Target, a DUF4840 domain-containing protein from Cytophagales (possibly just one domain of it): MKNRFFASMLSAMFIVGLMASCDLFDKADDISFSTEFDKSLTVDNAGKGSYSDQITLDATTDPEVAKYKEKIQNITLNEVTYKVSNYVGPDAATFTGDILFGTNGNLGSVSISAINLSDASTSGDEMELDLSQDEINAVAAQLKDDKSVLVTMAGEFSDGPVSFVVTVKINAKITADAL

Starting binder, a 77-residue helical minibinder: DEEKEKIERFLKELEKFAEGNEEVREIYEKLKGDKKLQKNYQGAVAYFIVMVKRKLSEEEAEEVLEEIDEFEKELNQ

The site is a face of target strands carrying S52, G97, D98, L100, T152 and A154, bordered by loop residues S50, Y51, N104, G155 and E156. The binder lays helix 4 across it, with L37 from helix 3 and E72 from helix 5 on the flanks. Every structure and outcome here is computational: a prediction, not an assay, decides each verdict. Each mutant is built on the current lead, the best design so far, and its edits are kept only if it improves on that lead.

When L37->I/Y47->P is introduced into the starting binder, predicted binding weakens. I37 keeps target S50 but loses Y51. P47 rests on target S52, giving up the tyrosine's hydrogen bonds to S50 and E156. Binder G43 and A46 also lose their contacts with target S52 and T152, and new ones from binder K36 and Q42 do not compensate. Proline may distort helix 4, though the two edits cannot be separated.

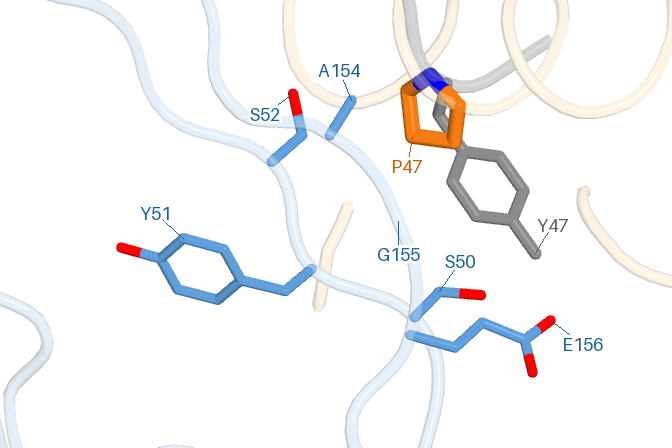
Y47->P near target S50, S52 and E156, with the old side chain gray, the new one orange and target residues blue. In every panel, a dashed line is a polar contact in that particular model; the text goes by what most predictions agree on, which may be fewer bonds.

Our model estimates that R54->K sharply diminishes binding. In helix 4, the arginine forms a salt bridge with target D98, lies against G97 and hydrogen-bonds to its backbone. The lysine only grazes target T96. Since the charge is unchanged, the position probably depends on the reach and broad hydrogen-bonding head of arginine.

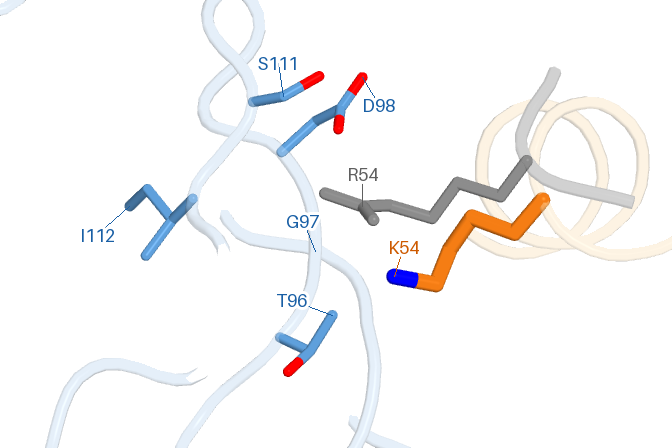
R54->K near target T96, G97 and D98.

The K36->E mutant's predicted grip on the target is tighter than before. The helix 3 lysine only brushes target G47, and the glutamate makes no lasting target contact, so the contacts do not explain the gain. This mutant becomes the current lead.

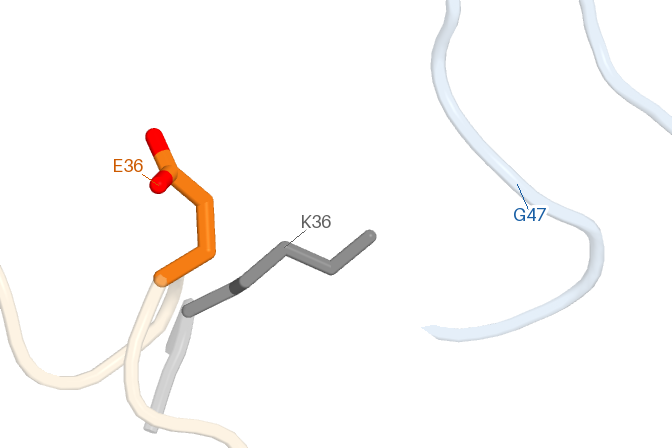
K36->E near target G47.

Judged against the current lead, the K30->E/D34->S/A46->L mutant's modelled hold is far looser, and the model cannot place it reliably. K30, in helix 2, forms a salt bridge with target E156, where a glutamate would bring like charges together. Loop residue D34 only skims target S50. A46, in helix 4, sits close to target S52, L100, N104, T152 and A154, which may leave too little room for leucine. Repulsion and crowding are both plausible causes.

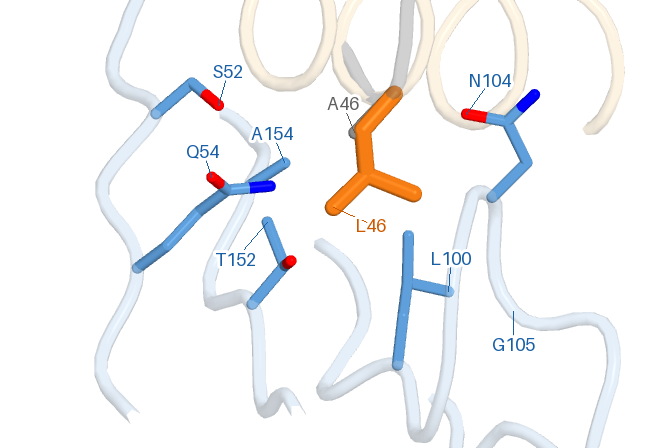
A46->L near target S52, L100 and T152, with the mutant laid onto the earlier design's pose.

L37->K is predicted to make the design bind much worse, leaving it without a dependable binding mode. In the lead, the leucine lies against target S50, Y51 and S52. This edit stands alone, and the likely explanation is that a flexible, charged side chain suits this uncharged patch poorly.

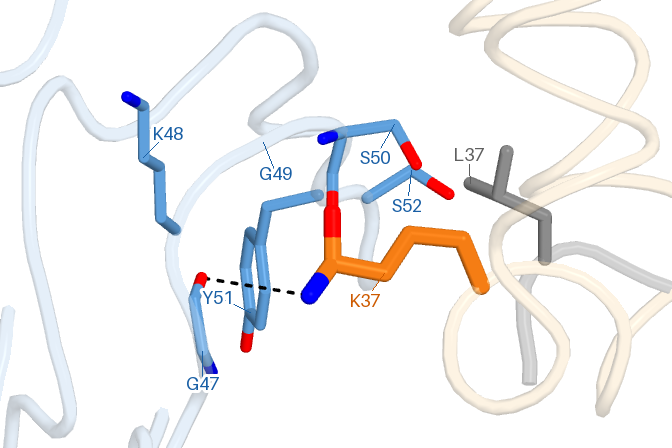
L37->K near target S50, Y51 and S52.

With I49->Q, the computed interaction is strongly disfavoured. The isoleucine of helix 4 packs against target N104, whereas the glutamine scarcely reaches it. Binder Q42 and V45 pick up contacts with target T103 and N104, without recovering the loss. Although N104 is polar, it seems better served from here by a branched hydrocarbon than by another amide.

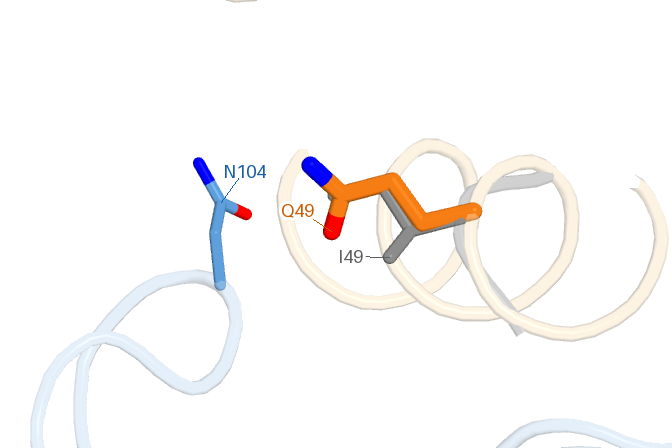
I49->Q near target N104.

When V45->I/A46->L/Y47->K is introduced into the current lead, predicted binding falls steeply and the placement becomes uncertain. These are consecutive residues of helix 4. V45 lightly touches target N104, A46 faces the strands, and Y47 hydrogen-bonds to target S50 and E156. Lysine could in principle pair with E156, but it lacks the ring that lies against S50. Leucine at 46 again accompanies a large loss, again alongside other edits.

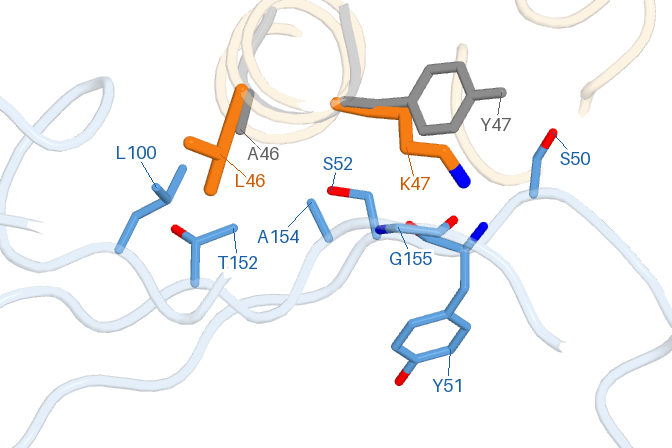
Y47->K/A46->L near target S50, S52, L100 and T152, with the mutant laid onto the earlier design's pose.

The model estimates that D34->E/L37->F/A46->V greatly reduces binding, and it finds no convincing arrangement for the complex. Each edit enlarges a side chain: 34 beside target S50, 37 over S50 to S52, and 46 near L100 and T152. Crowding is a reasonable guess, and valine is also a poorer helix former than alanine, but no single edit can be blamed.

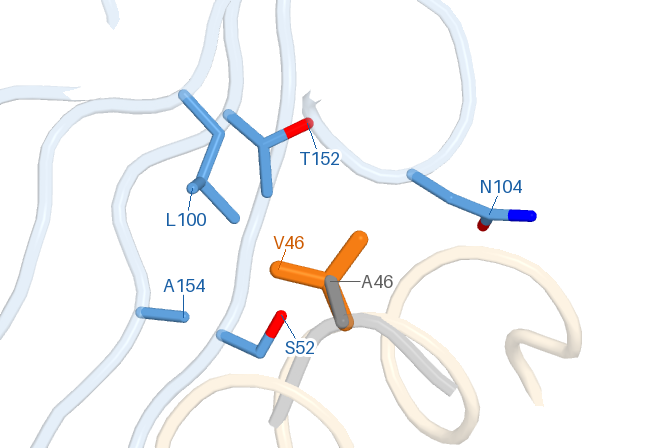
A46->V near target S52, L100, N104 and T152.

The K30->I/A44->M mutant's computed grip is tighter than the lead's. Position 30 trades its salt bridge to target E156 for light contact with S50 and E156, so that bridge is dispensable here. Position 44, in helix 4, has no stable target contact as either residue. Nearby, binder D34 gains a hydrogen bond to target S50, while Y47 loses its own to S50 and settles against G155. This rearrangement may account for the gain, though it cannot be assigned to either edit. Both go into the new lead.

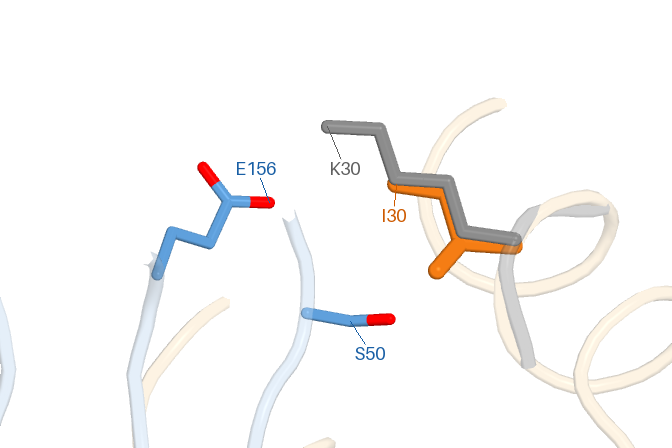
K30->I near target S50 and E156.

Judged against the current lead, I7->V/L14->V/F17->L has a firmer predicted hold. All three positions lie in helix 1, with no persistent target contact before or after. The only interface change is that binder L37 stops packing against target S50, which does not explain an improvement. Smaller hydrophobic residues may let the binder's helices settle differently. The three edits are carried forward.

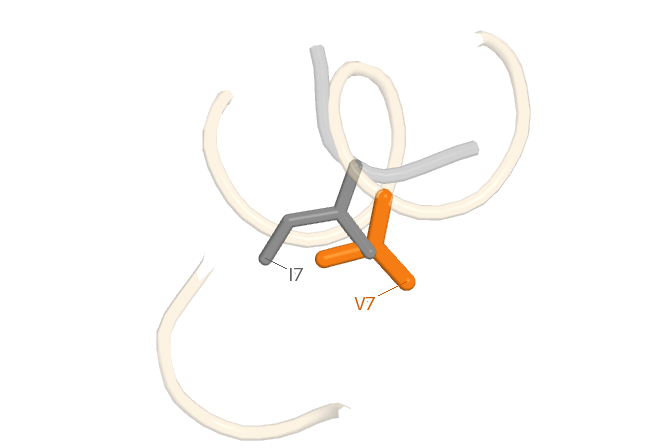
I7->V, with no target residue close enough to be drawn.

Q42->M/G43->S/R54->S is expected to make the design bind far worse, and no reliable pose emerges. In the lead, Q42 of helix 4 lightly touches target Q54, T103, N104 and L150. The backbone of G43 hydrogen-bonds to target S52, a close approach that any side chain might obstruct. Serine at 54 cannot supply the salt bridge to target D98. The earlier lysine result suggests that losing the arginine could be enough, so this says little about 42 or 43.

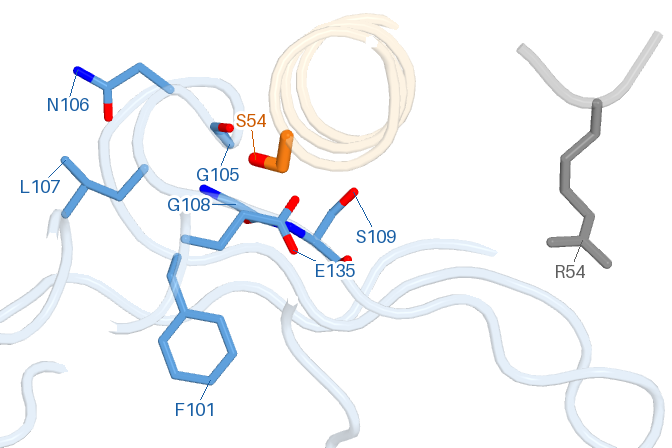
R54->S with target F101, G105 to S109 and E135, the mutant laid onto the earlier design's pose.

Under I30->V, the predicted interaction is essentially unaffected. The isoleucine brushes target S50 and E156, and the shorter valine brushes only S50. The slight contact with E156 appears to matter little, and the lead keeps I30.

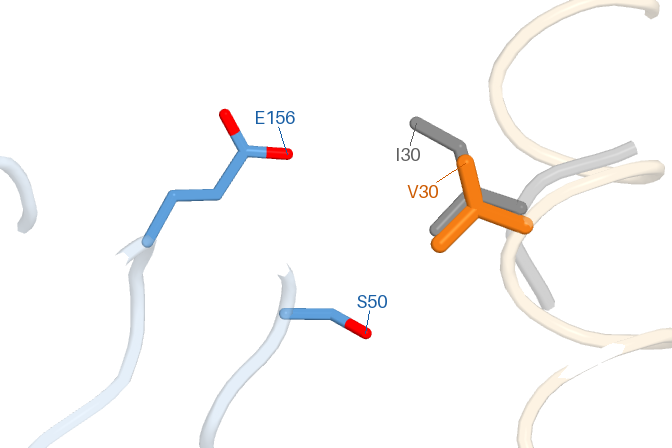
I30->V near target S50 and E156.

When A46->S/I49->V/V50->A is introduced, modelled binding is much weaker. S46 keeps target T152 and adds a hydrogen bond to N104, and V49 still packs against N104. Binder V50 spans target G97, D98, L100 and A154, but A50 reaches only D98 and L100. Elsewhere, binder M51 loses target E156, while V45 and Y47 gain contacts with target N104 and A154. Thinner packing at the centre of helix 4 probably outweighs these additions, although the edits are not tested separately.

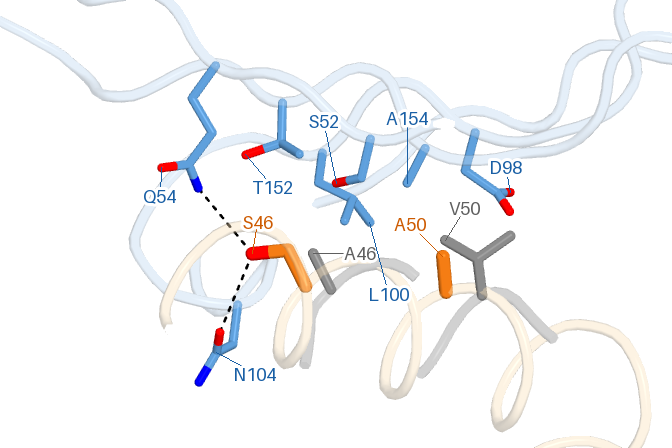
V50->A/A46->S near target D98, L100, N104, T152 and A154.

Our model estimates that D34->I/L37->H/K53->S cuts binding severely, and it cannot settle on a position for the binder. Isoleucine at 34 cannot make the aspartate's side-chain hydrogen bond to target S50. Histidine at 37 puts a polar ring where leucine meets target S52. K53, in helix 4, has only a marginal contact with target S109 to lose. The first two edits are the likelier causes.

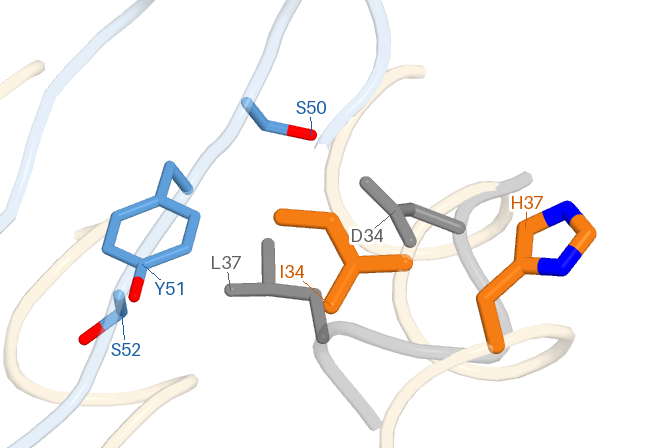
D34->I/L37->H near target S50, Y51 and S52, with the mutant laid onto the earlier design's pose.

The M51->Y mutant's predicted grip is looser than before. The methionine of helix 4 lies against target E156, while the tyrosine hardly touches it. A flexible chain can probably fit along the glutamate in a way that a rigid ring cannot.

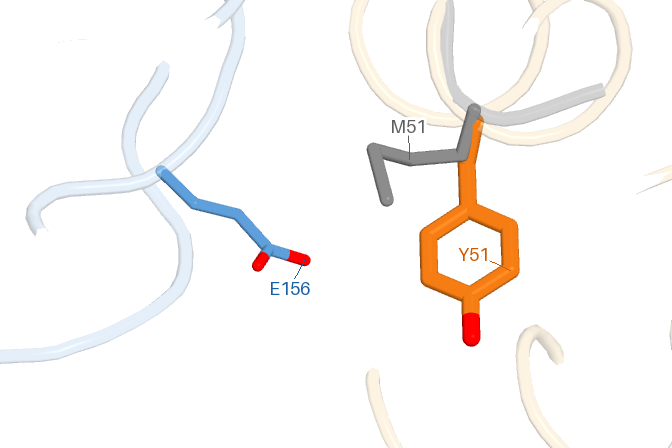
M51->Y near target E156.

Compared with the current lead, E72->R has a far looser computed hold. The helix 5 glutamate hydrogen-bonds to target N104. The arginine still packs against N104 but loses that bond, and binder L37 regaining target S50 does not offset it. This suggests that N104 needs an acceptor here, although the charge reversal could also disturb the binder itself.

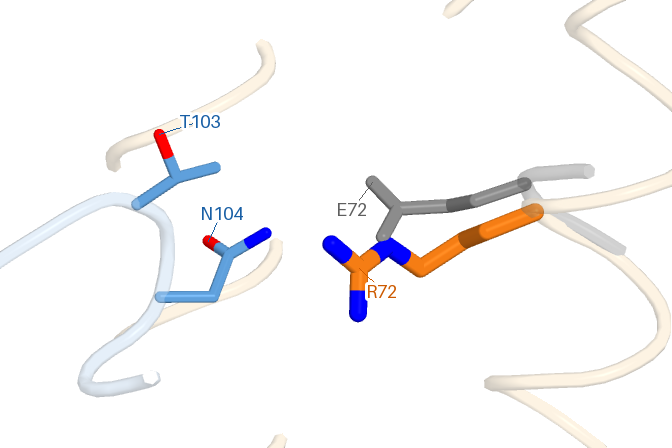
E72->R near target T103 and N104.

Y47->G/V50->I is predicted to make the design bind much worse, with no trustworthy placement on the target. Glycine removes the ring that covers target S50, G155 and E156, along with its hydrogen bond to E156, and tends to loosen a helix. Isoleucine adds bulk where valine already meets target G97, D98, L100 and A154. Losing the tyrosine is the more obvious suspect, but isoleucine is never tested alone.

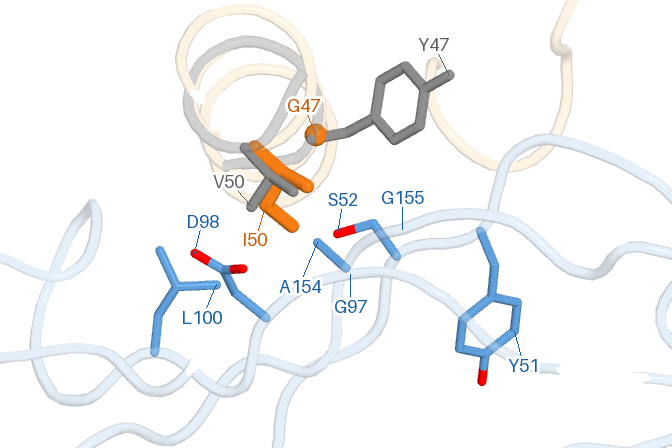
V50->I/Y47->G near target D98, L100, A154 and G155, with the mutant laid onto the earlier design's pose.

The best design overall carries I7->V/L14->V/F17->L/K30->I/K36->E/A44->M. Its predicted binding is far better than that of the starting binder, and its interface is modelled with confidence.

Final binder: DEEKEKVERFLKEVEKLAEGNEEVREIYEILKGDKELQKNYQGMVAYFIVMVKRKLSEEEAEEVLEEIDEFEKELNQ

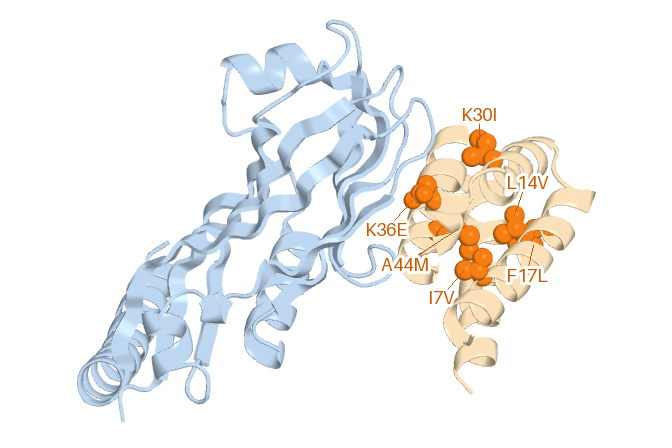
The whole final complex, with the target pale blue, the binder pale orange and side chains that differ from the start as orange spheres.

On this target, the predictions favour a helix lying close against the strands, held by specific contacts around it. Single edits give the clearest guidance: arginine at binder 54 for target D98 and G97, leucine at 37 beside target S52, and isoleucine at 49 with glutamate at 72 for target N104. Flexible methionine at 51, against target E156, is also preferred. Combined edits suggest, less firmly, keeping G43 and A46 small over target S52 and T152, valine at 50 over target L100 and A154, and tyrosine at 47 for its ring and its hydrogen bond to target E156. Aspartate at 34 supplies a hydrogen bond to target S50.

The predictions disfavour lysine at 37 or 54, glutamine at 49, tyrosine at 51 and arginine at 72. Bulk at 46 and helix breakers at 47 also look risky. Position 30 accepts isoleucine or valine and needs no salt bridge. Every retained edit lies at the rim of the interface or away from it, so the predictions favour preserving the central contacts and varying the residues around and behind them.